The target is a bacterial sigma factor: MSGSASDLQQLYLDHHGWLHGWLRQRMGCSHNAADLAQDTFLRLLSKERDLSPLRDPRAYLSTIAHSLLVNHWRRQAIERAYLQGQSLQ

The starting antibody Fv, with heavy (H:) and light (L:) chains each numbered sequentially: VH: EVQLVESGGGLVQPGGSLRLSCAASGFSIGAYYIHWVRQAPGKGLEWVASIFNPGRDKSYADSVKGRFTISADTSKNTAYLQMNSLRAEDTAVYYCARDGDYDDDEGHIVLAIQYWGQGTLVTVSS VL: DIQMTQSPSSLSASVGDRVTITCRASQSILFLLAWYQQKPGKAPKLLIYSADNLQSGVPSRFSGSRSGTDFTLTISSLQPEDFATYYCQQSFNSGDSYTFGQGTKVEIK

A model of the two together, with the target as the first chain:
Amino acid sequence: MSGSASDLQQLYLDHHGWLHGWLRQRMGCSHNAADLAQDTFLRLLSKERDLSPLRDPRAYLSTIAHSLLVNHWRRQAIERAYLQGQSLQ
Amino acid sequence: EVQLVESGGGLVQPGGSLRLSCAASGFSIGAYYIHWVRQAPGKGLEWVASIFNPGRDKSYADSVKGRFTISADTSKNTAYLQMNSLRAEDTAVYYCARDGDYDDDEGHIVLAIQYWGQGTLVTVSS
Amino acid sequence: DIQMTQSPSSLSASVGDRVTITCRASQSILFLLAWYQQKPGKAPKLLIYSADNLQSGVPSRFSGSRSGTDFTLTISSLQPEDFATYYCQQSFNSGDSYTFGQGTKVEIK
């Protein structure tokens, strides 16, 4: 759909920079933040065909990004504990 | 495996205070959102509060803002709900709950509460 | 604030019937909706997440679907153990607001 493709591109252009900054503040790594920002958009789009009716796109994006960020922190906490165990040996 | 056990419920007068505890086992509470959800007798489910440590993400339903405080002590693997200025309408069974994993095996977003305790009854009555 | 309106508030059905429960959000929540089953005296149980994904261990007779802001839970062939109250729950703006529908009680004739 031509309208859907334009809406998708506009959503990315309007909000990607904000989302990346939001994630970078919480992650401390620009590369990891860019990866999660991209994944946030991909997961939103895998479930949604028409993005034009969104009233507050940043609320939706932050909801998905929160879930991915919490998963990232959980993985980091597990990894940090493993590396500390190795260093104490 | 995953278990959540609530405690601290009881009878309290209006204006009083109680602290609920949620002892978790089988996982670290620091790695997941922990929720309090309540259910008044004969009524539906009402979300009350959520916390994620260490992100310091705390949120509250409008009905309890300013009166209730959610907290967690990761060294004890326990979450708490401090309830102040209690009212009759706060009478409910209070469930402690945890999100499922945030991805399923196929990478789908899972924003849902998978694990629930058995609940603890709080009765606010004069 | 997002309101979740369930219908019907209760229904009676026979074993083997197809049962449909509807939940409507007051604004778009995309796919951010879950369905729960609760039996008397028990904690709720997750059935469906992200509108249409079946939770592990839940019978395949349960399914979820979405059309805009209308979400549907379907039980294709009602069983005696499906006597329960069902709730939808939105998770929009994770960490700031969660809202349950008021519930649908399913009674078996």
């Amino acid at each position: 759909m031509s309208g859907s493709a334009s809406d998708l591109q506009q959503l990315y252009l309007d909000h990607h920079g904000w989302l990346h900054g939001w994630l970078r503040q919480r992650m401390g790594c620009s590369h990891n933040a860019a990866d999660l920002a991209q994944d946030t958009f991909l997961r939103l789009l895998s479930k949604e065909r028409d993005l034009s009716p969104l009233r507050d796109p940043r609320a939706y994006l932050s909801t998905i990004a929160h879930s991915l960020l919490v998963n990232h922190w959980r993985r980091q906490a597990i990894e940090r504990a493993y590396l500390q165990g190795q260093s104490l040996q | 495996e995953v278990q959540l056990v609530e405690s601290g419920g009881g009878l309290v007068q209006p204006g009083g205070s109680l602290r609920l505890s949620c002892a978790a086992s089988g996982f670290s509470i620091g790695a997941y959102y922990i929720h309090w959800v309540r259910q008044a007798p004969g009524k539906g489910l009402e979300w009350v509060a959520s916390i994620f440590n260490p992100g310091r993400d705390k949120s509250y339903a409008d009905s309890v803002k300013g009166r209730f405080t959610i907290s967690a002590d990761t060294s004890k693997n326990t979450a708490y709900l401090q309830m102040n200025s209690l009212r009759a309408e706060d009478t409910a069974v209070y469930y402690c709950a945890r999100d499922g994993d945030y991805d399923d095996d196929e990478g789908h977003i899972v924003l849902a509460i998978q694990y629930w305790g058995q609940g603890t009854l709080v009765t606010v009555s004069s | 604030d997002i309101q979740m309106t369930q219908s019907p508030s209760s229904l009676s059905a026979s074993v083997g019937d197809r049962v449909t429960i509807t939940c409507r959000a007051s604004q778009s929540i995309l796919f951010l909706l879950a369905w729960y089953q609760q039996k008397p005296g028990k904690a709720p149980k997750l059935l469906i997440y992200s509108a249409d994904n079946l939770q592990s261990g839940v019978p395949s007779r349960f399914s979820g679907s979405r059309s805009g802001t209308d979400f549907t839970l379907t039980i294709s062939s009602l069983q005696p153990e499906d006597f329960a109250t069902y709730y939808c729950q939105q998770s929009f703006n994770s960490g700031d607001s969660y809202t349950f529908g008021q519930g649908t009680k399913v009674e078996i004739k």

None of these binders has been made or tested; structures and outcomes alike are computed.

Step 1. According to the prediction, the H:Phe52Arg, H:Asp57Tyr, H:Asp103Ala variant binds worse than the starting design. Originally, H:Phe52 rests against target Val70 and Trp73, H:Asp103 forms a salt bridge with target Arg43, and H:Asp57 has no stable partner. The variant cannot be placed reliably, but exchanging a ring for a charge and removing an acid plausibly disrupt those contacts.

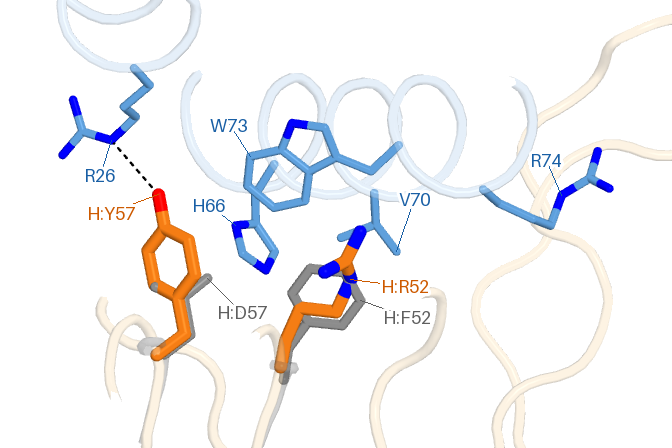
H:Phe52Arg and H:Asp57Tyr near target Val70 and Trp73, with old side chains gray, new ones orange and target residues blue. These views use one predicted model apiece and draw its polar contacts as dashes; the description keeps to bonds found in a majority of the models.

Step 2. Carrying H:Phe52Glu, L:Ser50Trp and L:Asn93Gln, the binder is impaired in predicted binding relative to the start. The original L:Ser50 only grazes target Lys47, and L:Asn93 target Ala59 and Thr63. The new arrangement is uncertain, though glutamate seems a poor match for the nonpolar patch under H:Phe52.

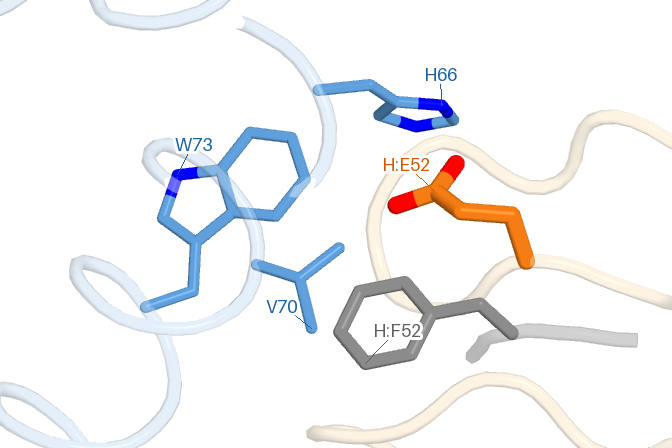
H:Phe52Glu beside target His66, Val70 and Trp73.

Step 3. Consider L:Ile29Met with L:Ser94Phe, a pair expected to worsen binding compared with the start. Beforehand, L:Ile29 brushes target Tyr60, and L:Ser94 shares a backbone hydrogen bond with target Thr63. A bulky ring may crowd that close approach, although there is no dependable structure to check.

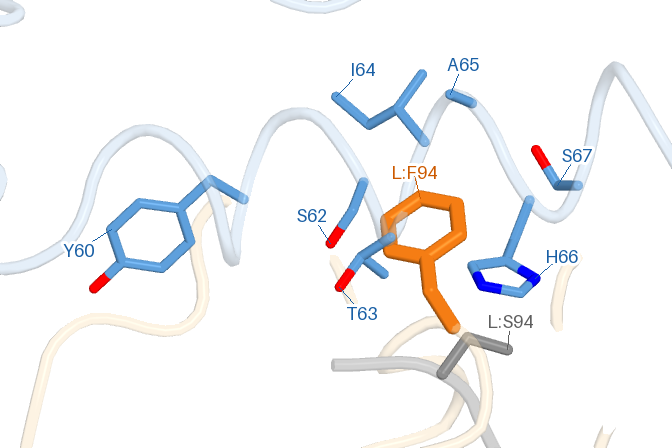
L:Ser94Phe, overlaid on the earlier design's pose, near target Thr63 and His66.

Step 4. Note H:Ala31Leu with L:Ser28Thr: together they improve predicted affinity over the start. The alanine lies against target Arg74; leucine reaches target Ala77 and makes a backbone hydrogen bond with that arginine, which also gains a salt bridge to H:Asp99 and a backbone hydrogen bond to H:Gly100. Where serine has no steady partner, L:Thr28 meets target Tyr60 through packing and a backbone hydrogen bond. Either mutation could explain the gain, and both are kept.

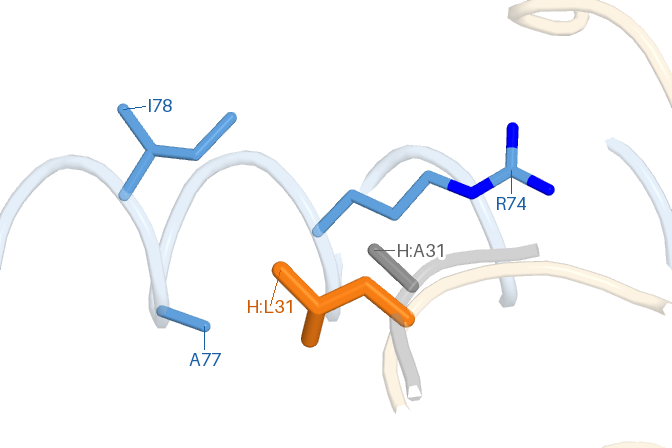
H:Ala31Leu beside target Arg74, Ala77 and Ile78.

Step 5. The H:Tyr33Phe, L:Ser94Asn variant is predicted to bind worse than the best design so far. H:Phe33 touches target His66 and Val70 but, lacking a hydroxyl, loses the hydrogen bond to the histidine. L:Asn94 engages target Ala59 and Thr63 more closely than serine does. The losses, which include the H:Asp99 salt bridge, apparently outweigh this.

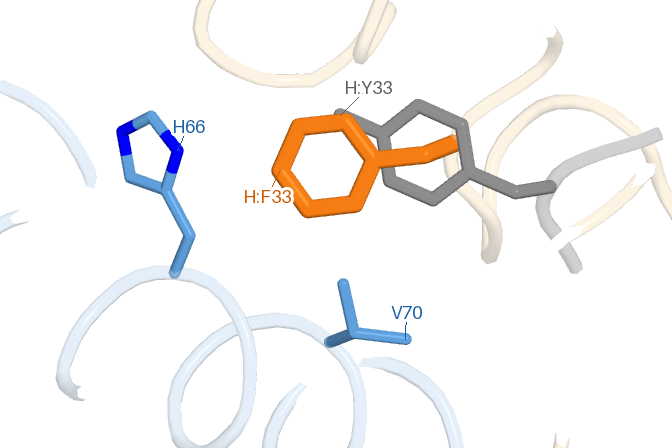
H:Tyr33Phe beside target His66 and Val70.

Step 6. With H:Asp103Ser and L:Leu30Phe, modelled binding falls below that of the best design so far. The short, neutral serine gives up a salt bridge to target Arg43 and a hydrogen bond to target Asn71. L:Phe30 retains target Leu54 and Tyr60 but loses Glu48, and contacts around target Arg74 rearrange. The missing charge pair is one likely cost.

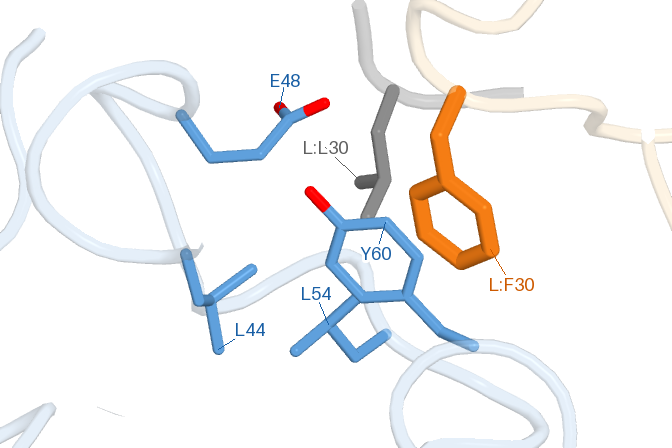
L:Leu30Phe among target Leu44, Glu48, Leu54 and Tyr60.

Step 7. Consider H:Tyr102Ser with L:Leu30Asn, which makes predicted binding far worse than in the best design so far. The tyrosine spans target Ser67, Val70 and Asn71, while the leucine covers target Glu48, Leu54 and Tyr60. No trustworthy pose emerges, but small polar replacements presumably sacrifice packing at one or both patches.

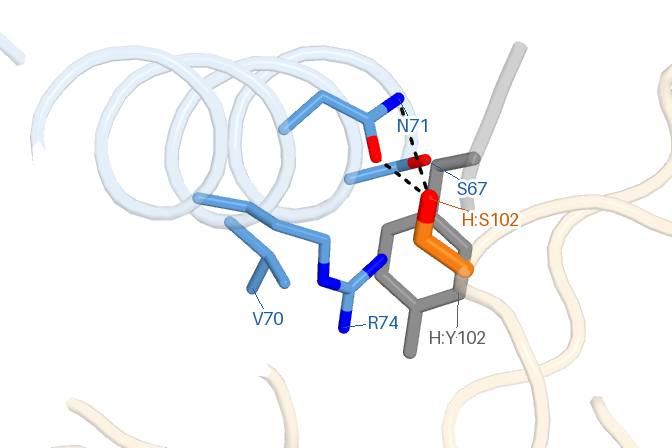
H:Tyr102Ser beside target Ser67, Val70 and Asn71.

Step 8. Note H:Tyr33Arg with L:Ser91Leu: computed affinity weakens against the best design so far. H:Tyr33 both packs against and hydrogen-bonds to target His66, whereas L:Ser91 scarcely reaches target Thr63. The tyrosine thus seems the greater loss, though the variant's contacts are unresolved.

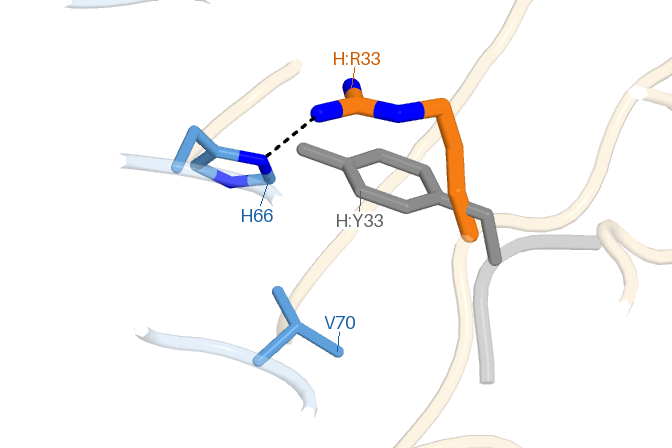
H:Tyr33Arg beside target His66 and Val70.

Step 9. According to the prediction, the H:Tyr33Glu, L:Phe92Tyr variant binds worse than the best design so far. Glutamate all but loses target His66. L:Tyr92 still meets target Ala59, Tyr60 and Thr63, and adds a hydrogen bond to the backbone of target Asp56, so the heavy-chain mutation looks the likelier cause.

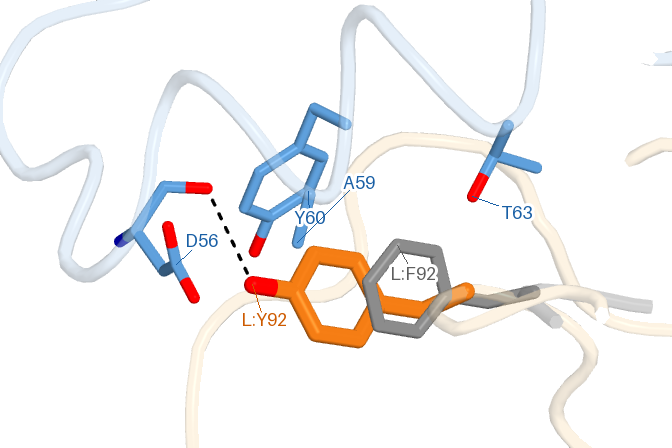
L:Phe92Tyr among target Asp56, Ala59, Tyr60 and Thr63.

Step 10. Carrying H:Pro54Leu and H:Ile109Leu, the binder improves on the best design so far in predicted binding. Unlike proline, H:Leu54 reaches target Trp73, whose broad ring suits a nonpolar partner. H:Leu109 trades target Arg43 and Leu68 for Ile64. Better hydrophobic packing may compensate for target Arg74 losing its bonds to H:Asp99 and H:Gly100. Both mutations carry forward.

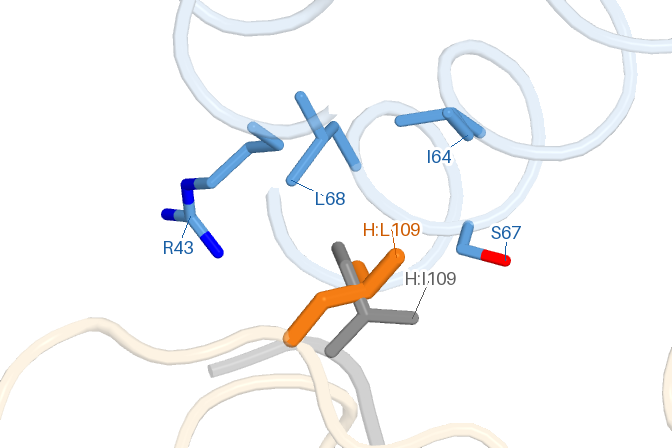
H:Ile109Leu among target Arg43, Ile64 and Leu68.

Step 11. Consider H:Asp57Ile with H:His108Thr, expected to bind far worse than the best design so far. Neither position makes much contact before or after, so local changes explain little. Elsewhere, H:Asp101 and H:Asp103 lose their salt bridges to target Arg74 and Arg43 respectively, although H:Asp99 regains its own. This suggests an indirect disturbance of the CDR-H3 loop.

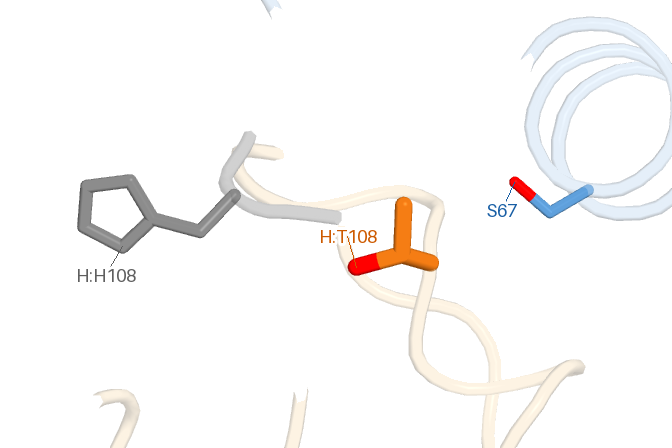
H:His108Thr near target Ser67, with the old binder overlaid on the new pose.

Step 12. Note H:Leu54Met with H:Asp101Ser: predicted affinity drops relative to the best design so far. Methionine keeps target Trp73 and adds Ala77, but serine cannot replace the salt bridge to target Arg74. H:Asp103 also loses its hydrogen bond to target Asn71. These polar losses probably exceed the packing gain.

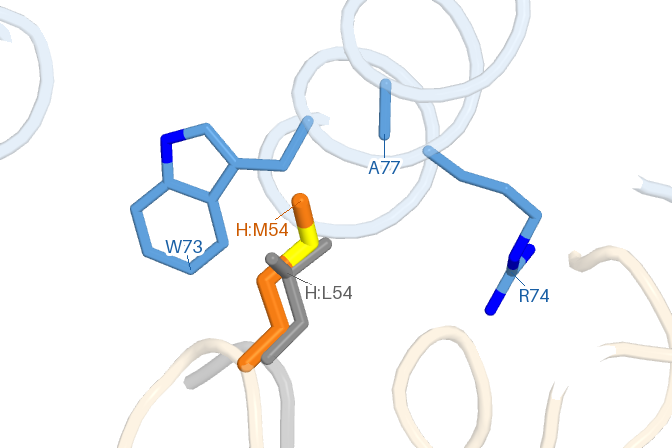
H:Leu54Met beside target Trp73, Arg74 and Ala77.

Step 13. The H:Gly55Ser, H:Gly107Leu, L:Phe92Leu variant is predicted to bind far worse than the best design so far. H:Ser55 loses a faint contact with target Trp73, and L:Leu92 lets go of target Thr63. H:Leu107 abandons glycine's backbone hydrogen bond with target Arg43 and meets Ile64 and Ser67 instead. The binder shifts, losing H:Tyr102 packing and the H:Asp101 salt bridge, perhaps because leucine needs room that glycine does not.

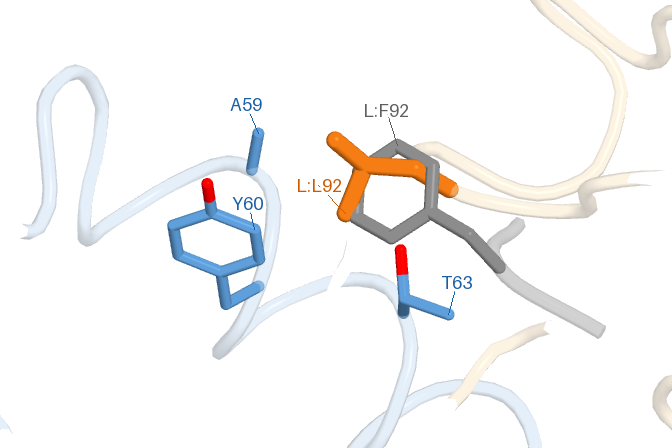
L:Phe92Leu beside target Ala59, Tyr60 and Thr63.

Step 14. With H:Gly55Lys and L:Phe92Leu, modelled binding improves over the best design so far. Lysine lies against target Trp73, which glycine hardly reaches; a long, positively charged side chain suits an aromatic face. L:Leu92 loses target Ala59 but keeps Tyr60 and Thr63, adding a backbone hydrogen bond to the latter. Both mutations stay, and this leucine alone seems unlikely to explain step 13.

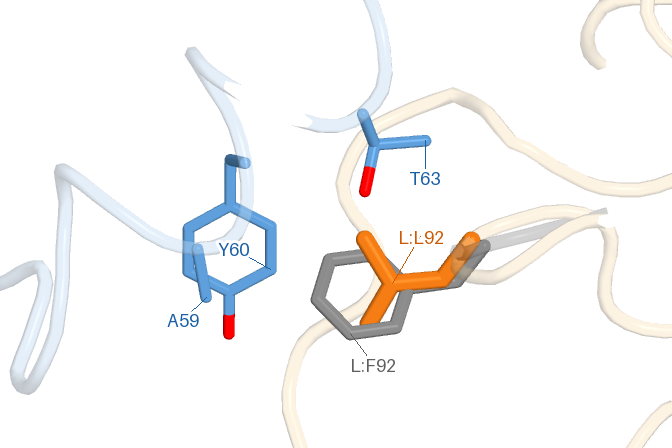
L:Phe92Leu with target Ala59, Tyr60 and Thr63.

Step 15. Consider L:Thr28Ser, L:Leu30Gly and L:Ser91Leu, together expected to improve binding over the best design so far. L:Ser28 leaves target Tyr60 for Leu54 and Ser52, hydrogen-bonding to the latter's backbone. L:Gly30 surrenders most of leucine's packing, while L:Gln27 gains target Arg55 and L:Leu32 gains target Tyr60. Glycine may let the CDR-L1 loop settle differently. L:Leu91, like serine, only skims target Thr63, and its presence here points to H:Tyr33Arg as the likelier problem in step 8. All three are kept.

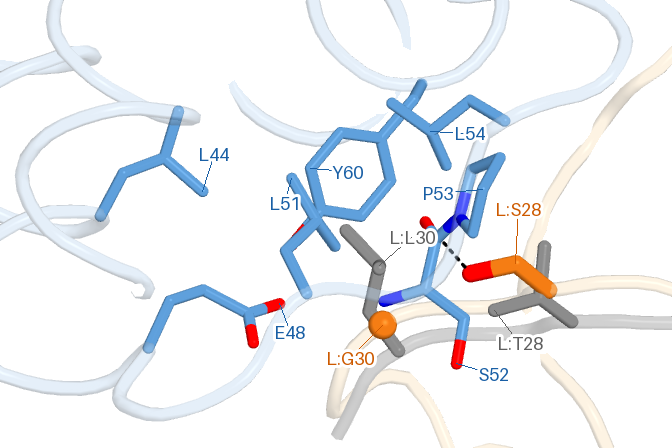
L:Thr28Ser and L:Leu30Gly near target Glu48, Ser52, Leu54 and Tyr60.

The best design overall, predicted to bind far better than the start, carries H:Ala31Leu, H:Pro54Leu, H:Gly55Lys, H:Ile109Leu, L:Leu30Gly, L:Ser91Leu and L:Phe92Leu, with L:Ser28 restored: VH: EVQLVESGGGLVQPGGSLRLSCAASGFSIGLYYIHWVRQAPGKGLEWVASIFNLKRDKSYADSVKGRFTISADTSKNTAYLQMNSLRAEDTAVYYCARDGDYDDDEGHLVLAIQYWGQGTLVTVSS VL: DIQMTQSPSSLSASVGDRVTITCRASQSIGFLLAWYQQKPGKAPKLLIYSADNLQSGVPSRFSGSRSGTDFTLTISSLQPEDFATYYCQQLLNSGDSYTFGQGTKVEIK

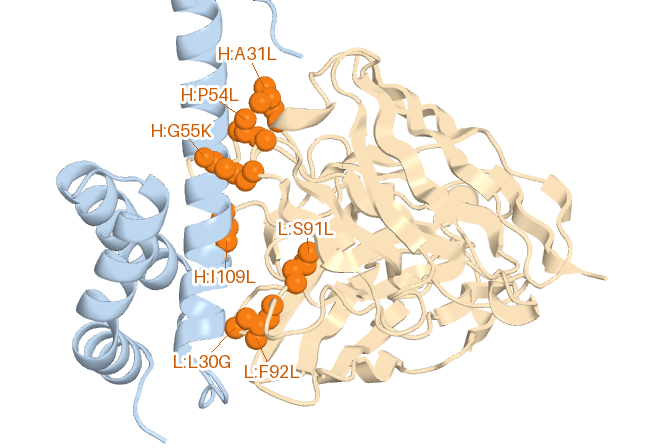
The final complex, with the target pale blue, the binder pale orange and side chains that differ from the start as orange spheres.

What does this target want? Because mutations come in groups, individual preferences are inferences. The predictions favor acids, H:Asp101 and H:Asp103, opposite target Arg74 and Arg43, and aromatic rings, H:Tyr33, H:Phe52 and H:Tyr102, around target Val70, with a hydroxyl for target His66. They also favor side chains long enough to pack: H:Leu54 and H:Lys55 on target Trp73, H:Leu31 on target Arg74, and H:Leu109 on target Ile64.

On the light chain, they favor small residues at L:Ser28 and L:Gly30 in combination, with nonpolar L:Leu32 and L:Leu92 against target Tyr60. L:Asp52 and L:Arg66, never varied, complement target Lys47 and Glu48. The predictions disfavor charged or small replacements for the three heavy-chain rings, removal of the two heavy-chain acids, bulk at H:Gly107 or L:Ser94, and the pairing of H:Asp57Ile with H:His108Thr.